# Mutating a minibinder against a bacterial enoyl-CoA hydratase

Target, bacterial enoyl-CoA hydratase: MQTFPNLAAFTAHAGQELGTTDWVTISQEQIQQFAEATGDHQWIHLDTERAARESPYQTTIAHGFLTLSLAPRLLADVYGVESVKMAINYGANKIRFTNAVPSGSRLRMKAWLHHVEPQNANEESTGVRAIIECVFEVDGQQKPACVAELIMLLFE

Starting binder: RESELDIIDNRTPEELLADMEVFRQQYRGVKARLKAEGQDTPESVGRAKEFHEIMLEQQYGAMPAEKLAMLYAELEAMLQ

Predicted complex (target, then binder):
Amino acid sequence: MQTFPNLAAFTAHAGQELGTTDWVTISQEQIQQFAEATGDHQWIHLDTERAARESPYQTTIAHGFLTLSLAPRLLADVYGVESVKMAINYGANKIRFTNAVPSGSRLRMKAWLHHVEPQNANEESTGVRAIIECVFEVDGQQKPACVAELIMLLFE
Amino acid sequence: RESELDIIDNRTPEELLADMEVFRQQYRGVKARLKAEGQDTPESVGRAKEFHEIMLEQQYGAMPAEKLAMLYAELEAMLQ
């Protein structure tokens, strides 16, 4: 956990790593809940018996977007800015799904602060637009499962 | 400092073919297991092929057209 006192200190950290989370387990229950929430019931995520037989992982795999959706929660374990009153998930510049996340595997996220630009919400607030590269790793895999360049708006 | 996104997007043809070999071995492993268990029906083999094709498209479908064409040609040769 890296903590910055204010946006100026956070901005000065641009070009450097923010940190790495602990491992989290991606469970079949979690995958099922994501399928329910989104309506994406493709068999590769849910049919455990078929996947045990017909998948190279011998299990189901998480939706790529499930992995990505963890970024806001995992970023809260990586860094904080004490002066920030509001944080907005604005968007992403690029997203790549580069490896499967098998059910039951351990996942972690590394975050790198690419750059920071001024951003104002109104005349009374000071803010930044932070470009954060998030790299999702699966324990036992050499290549990342997902890499995304996220855009966070932070206001103090 | 080169971002992980740039590393992924700037992979050489040799690196992409090495990744394709991993996918080929995975698919061949599934086919061999189905055959060894007496479960290599057209439907079962078709599902194993479908899984492999979905993963390939997900991981490489946004590649430049030339690189994508090379990957699909290799995939077709592998899945005969």

All structures and outcomes here were computed, with each effect inferred by comparing predicted interfaces rather than measured.

## Round 1: E4D, L5R and F51W

Binder E4 and L5 hydrogen-bonded to target E133 through backbone contacts and packed against V147, with L5 also reaching K94, R96 and E149. Binder F51 nestled among target W43, I44, S55, P56, Y57 and I61.

The variant was predicted to bind less tightly than the baseline, the starting design. It had no reliable pose. R5 may have been repelled by target K94 and R96, or W51 may have been too bulky, but the effects could not be separated.

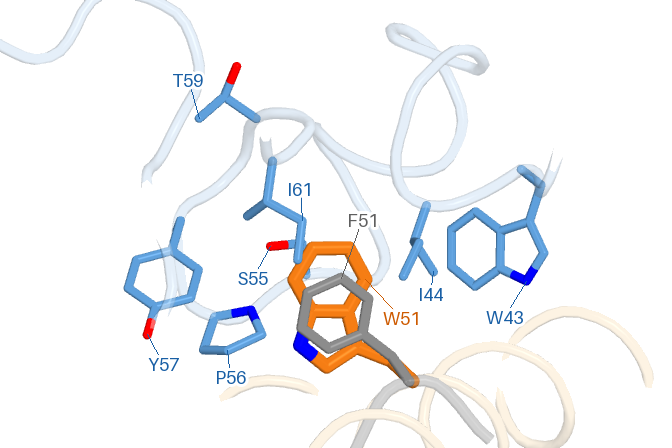
F51W beside target W43, I44, P56, Y57 and I61, with the old side chain gray, the new one orange and target residues blue. Each close-up shows one of several predicted models, with close polar atoms joined by dashes; some don't hold up in repeat predictions, and the text doesn't count them.

## Round 2: F51Q

Binder F51, in helix 3, was changed alone in its largely hydrophobic pocket around target W43, I44, Y57 and I61.

With F51Q in place, the baseline was by far the better predicted binder. The variant could not be placed with confidence. A polar amide probably made a poor substitute for a ring among these nonpolar surfaces.

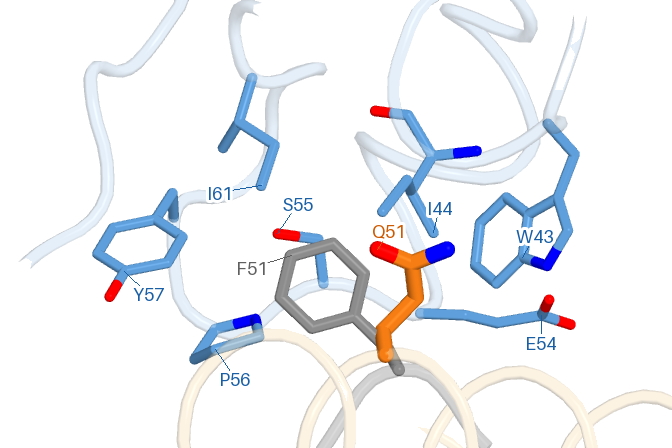
F51Q laid onto the baseline pose, near target W43, I44, Y57 and I61.

## Round 3: R1K

Binder R1 packed against target W112 and hydrogen-bonded to the backbone of G15.

With R1K, the binder was expected to hold the target less avidly. K1 kept the W112 packing but lost the hydrogen bond, and gains elsewhere, including a salt bridge from binder R47 to target E54, did not compensate. Arginine's reach and guanidinium group apparently mattered beyond its charge.

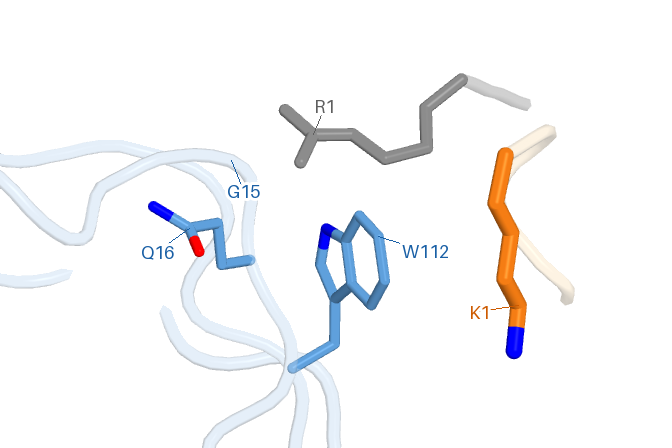
R1K with target G15, Q16 and W112.

## Round 4: R1E, S3D and D9S

Binder R1 lay against target W112, S3 grazed target E133, and D9 formed salt bridges with target K94 and R96.

Predicted affinity stood far below the baseline's, and no dependable pose emerged. Removing the salt bridges and adding acids near target E133 were both plausible causes.

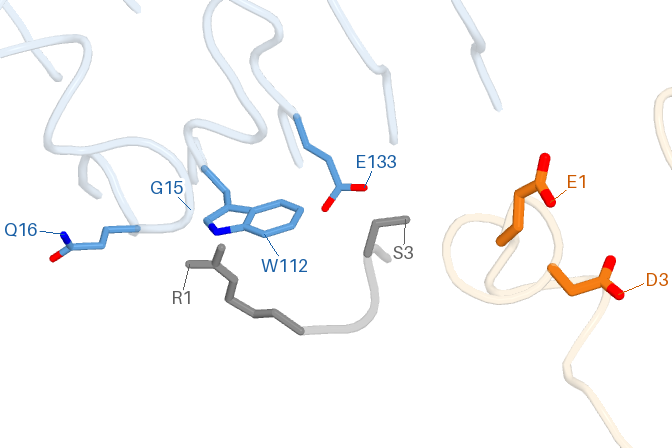
R1E and S3D laid onto the baseline pose, near target G15, W112 and E133.

## Round 5: R33M, M55I and Q59L

Binder R33 hydrogen-bonded to the backbone of target R53 and S55. Binder M55 touched target I61 and A100, and binder Q59 touched target T98.

The variant was computed to bind less tightly than the baseline, and its placement was uncertain. Methionine could not supply arginine's side-chain hydrogen bonds, though the other mutations may also have contributed.

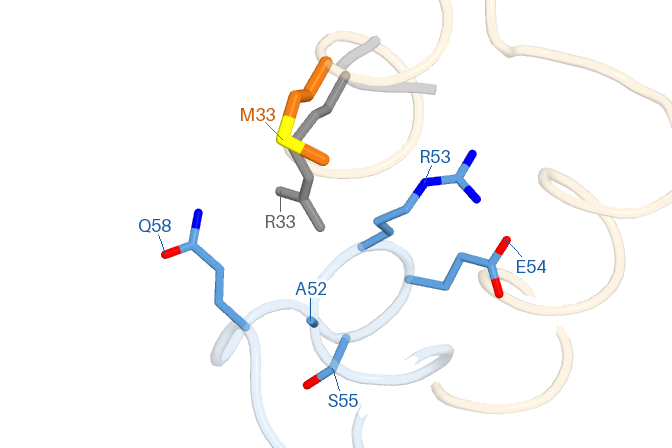
R33M with target R53, S55 and Q58.

## Round 6: R1G

This mutation removed the binder side chain that met target G15 and W112.

The baseline remained the better binder in the prediction. G1 made no lasting target contact, although binder I54 picked up target I44. As with lysine, the loss suggested that arginine helped anchor the N-terminus.

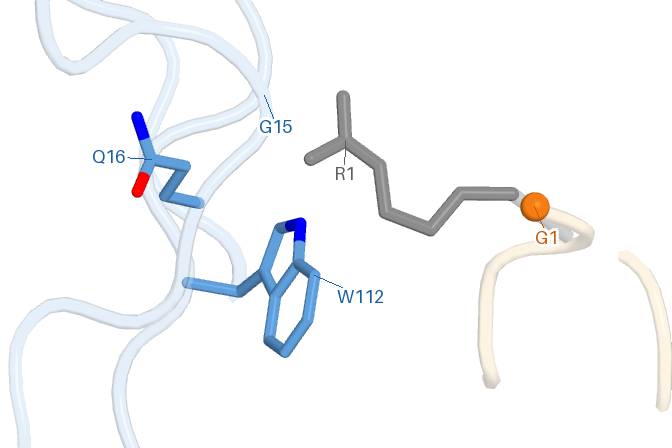
R1G with target G15, Q16 and W112.

## Round 7: R1V, R33K and Q59R

Binder R1 and R33 both donated hydrogen bonds to the target backbone, while binder Q59 rested on target T98.

The modelled binder held the target far less avidly and found no convincing pose. Losing both guanidinium groups may have been costly, but R59 could not be ruled out.

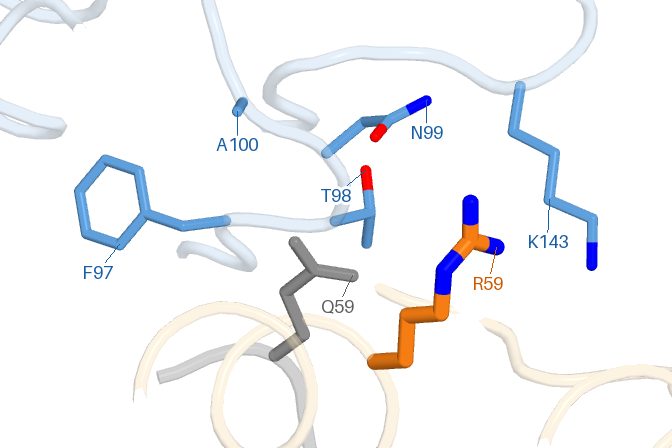
Q59R laid onto the baseline pose, near target F97, T98 and K143.

## Round 8: V30M

Binder V30, in helix 2, packed against target E54 and P56.

Computed affinity fell far below the baseline's. With no trustworthy pose, the cause could only be inferred: long, flexible methionine may have fitted poorly where a compact side chain had sat.

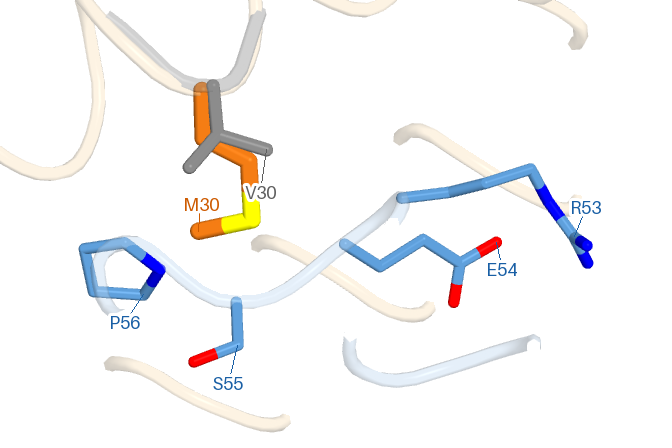
V30M with target E54, S55 and P56.

## Round 9: R1A, Q26F and V30T

Binder R1 contacted target G15 and W112, while binder Q26 and V30 shared target P56.

The variant was expected to bind much less tightly than the baseline, and its position was unresolved. It stripped the N-terminal anchor and put both a bulky ring and a hydroxyl near target P56, any of which might have hurt.

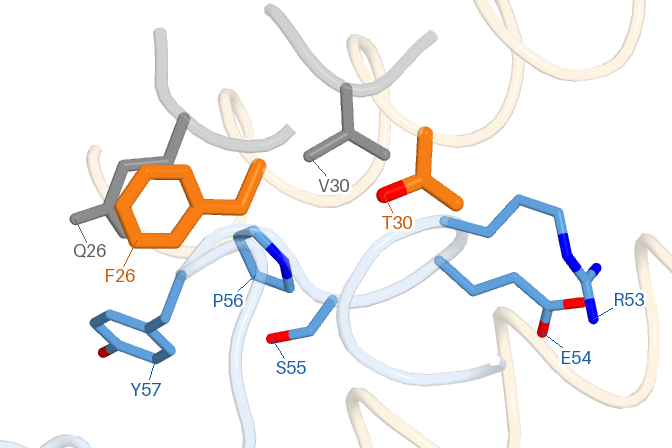
Q26F and V30T with target E54, P56 and Y57.

## Round 10: Q39L, R47Y and L79F

Binder Q39 packed against target R53. Binder R47 lay on target W43, R50 and E54, its positive charge close to that of R50. Binder L79 had no consistent target contact.

With these mutations, the baseline was outperformed by a wide predicted margin, and all three were carried forward. Y47 kept the same neighbors and hydrogen-bonded to target R50. L39 still touched target R53, F79 stayed off the interface, and binder I54 gained contact with target I44. Trading repulsion for a hydrogen bond was the likeliest explanation, although Y47 was never tested alone.

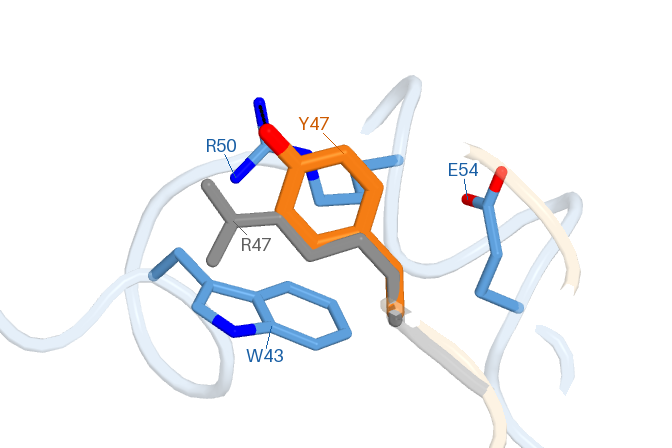
R47Y with target W43, R50 and E54.

## Round 11: D6S

Binder D6, in helix 1, made no persistent contact with the target.

With D6S, the binder was predicted to bind far less avidly than the new baseline, and no clear pose was found. The contacts did not explain this. The acid may have supported the helix or complemented target K94 and R96 from a distance.

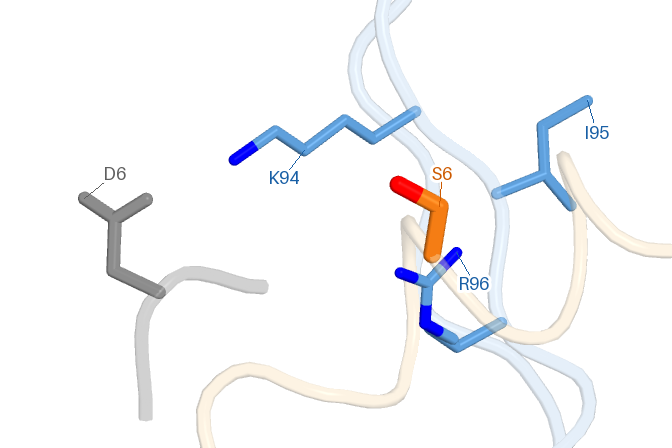
D6S laid onto the baseline pose, near target K94, I95 and R96.

## Round 12: R1A, M55P and Q59R

In this baseline, binder R1 packed against target W112 and formed a salt bridge with E133. Binder M55 touched target I61, and binder Q59 touched target T98.

Modelled affinity stood far below the baseline's, with no reliable placement. Proline could have disrupted helix 3, and alanine could not keep the salt bridge, but neither effect was isolated.

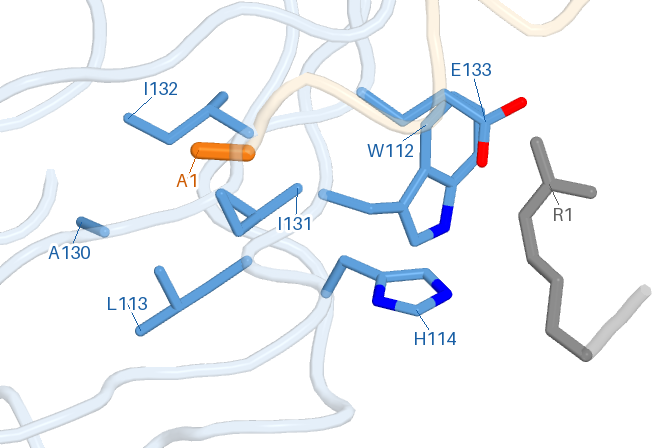
R1A laid onto the baseline pose, near target W112, H114 and E133.

## Round 13: V30I

Binder V30 still sat against target E54 and P56.

The V30I variant was predicted to bind much more tightly and became the baseline. I30 kept both contacts and added target S55. Some contacts vanished elsewhere, including binder R33's hydrogen bond to S55 and binder L34's packing on target R53. Isoleucine probably filled the space better while keeping the branched, nonpolar shape that methionine and threonine each only partly offered.

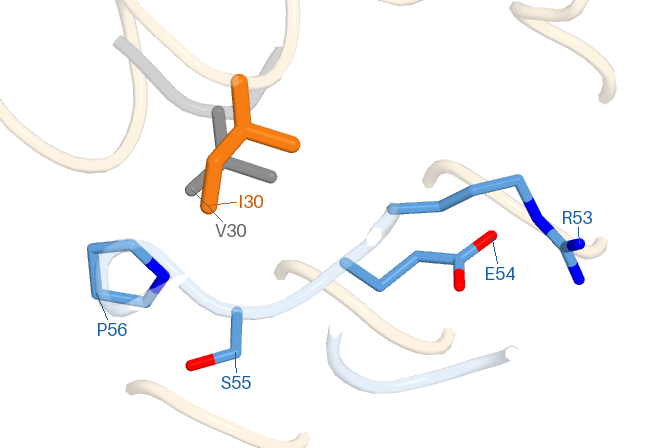
V30I with target E54, S55 and P56.

## Round 14: R33F, E43I and Y47Q

Binder R33 hydrogen-bonded to the backbone of target R53, and binder E43 brushed target R50. Binder Y47 packed on target W43, R50 and E54 and hydrogen-bonded to R50.

The baseline was by far the stronger predicted binder, and the variant had no credible pose. It gave up a backbone hydrogen bond, an aromatic ring and an acid near target R50, so the loss may have been shared.

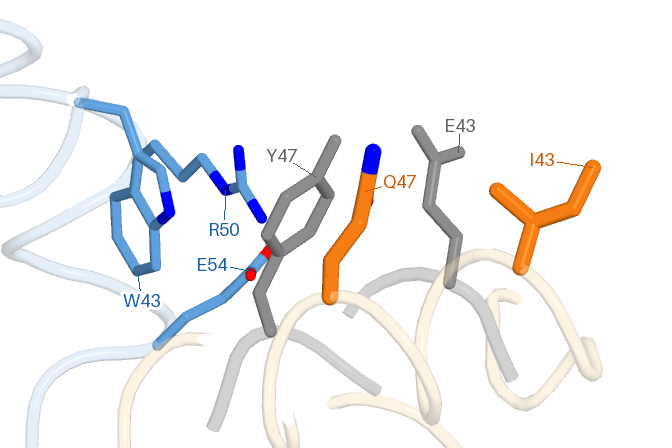
Y47Q and E43I with target W43, R50 and E54.

## Round 15: P13N

Binder P13, in helix 2, had no regular contact with the target.

With P13N, the binder was expected to bind about as before, and the baseline was kept. N13 also stayed clear of the target, which probably explained the tolerance.

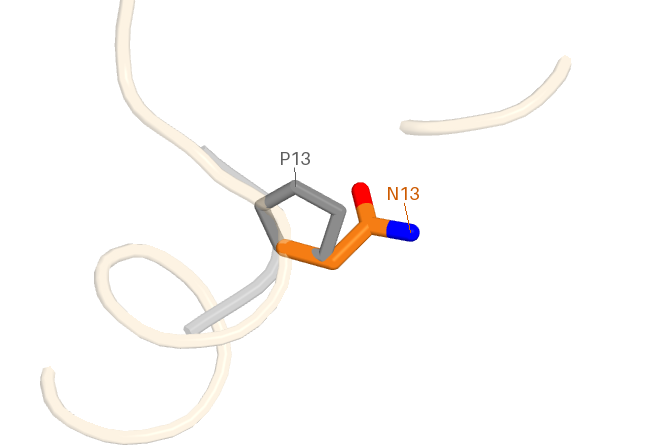
P13N, with no target residue close enough to be drawn.

## Round 16: Q26L

Binder Q26 packed against target P56.

Predicted affinity stood far below the baseline's. Yet L26 still touched P56, while binder H52 and A62 gained contacts with target P56 and R96, respectively. The contacts did not account for the drop, though the site may have preferred a polar side chain.

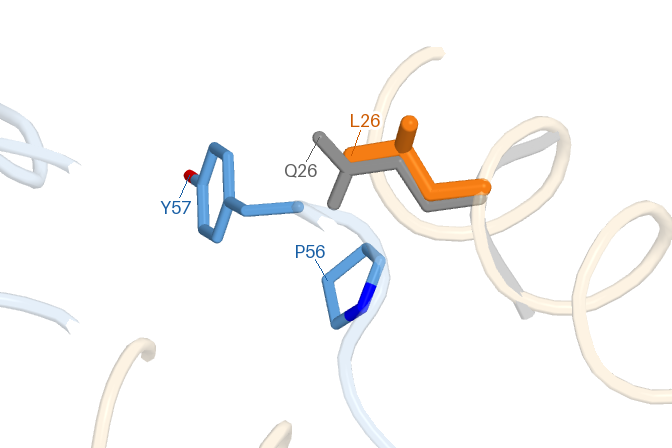
Q26L with target P56 and Y57.

## Round 17: R33E

Binder R33 packed against target Q58 and hydrogen-bonded to the backbone of target R53.

The variant was computed to bind much less tightly than the baseline and could not be positioned reliably. Glutamate could not donate a hydrogen bond to a backbone carbonyl, and may have been repelled by target E54.

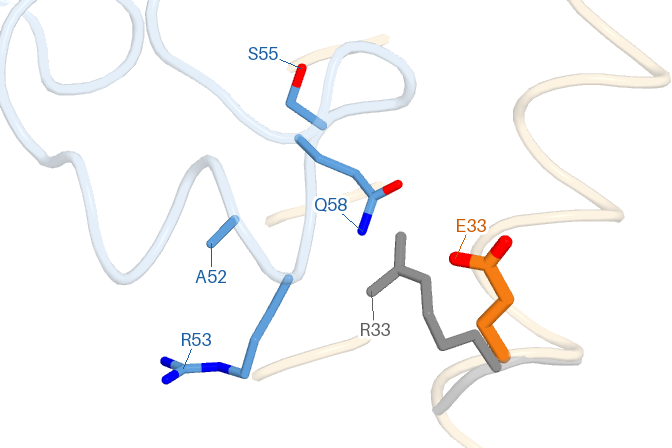
R33E laid onto the baseline pose, near target R53, S55 and Q58.

## The final design

The best design came from round 13 and carried V30I, Q39L, R47Y and L79F. It had a confidently modelled interface and was predicted to bind far better than the start.

Final binder: RESELDIIDNRTPEELLADMEVFRQQYRGIKARLKAEGLDTPESVGYAKEFHEIMLEQQYGAMPAEKLAMLYAELEAMFQ

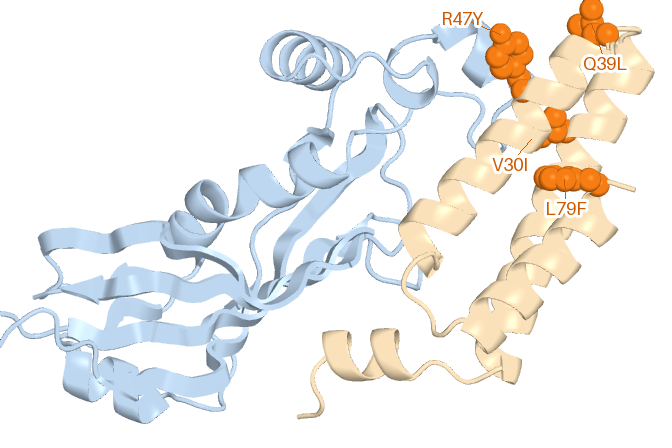
The final complex, with the target pale blue, the binder pale orange and the mutated side chains as orange spheres.

## What the predictions favored

Along the target's strands, the predictions favored binder R1 against W112 and E133. They retained E4, L5 and I8 packing around target V147, and acidic D9 facing target K94 and R96. Binder D19 paired with target K143 but was never varied.

Across the target's helices and loops, they favored phenylalanine at binder 51 in the W43, I44, Y57 and I61 pocket. Isoleucine at binder 30 and glutamine at 26 suited target P56, and arginine at 33 suited the target R53 backbone. Tyrosine at binder 47 appeared to suit target R50, although it arrived with two other mutations.

The predictions argued against a polar residue at binder 51, methionine at 30, leucine at 26, an acid at 33, and lysine or glycine at 1. Lack of contact did not make a position free to change: P13N was tolerated, whereas D6S was predicted to cost heavily.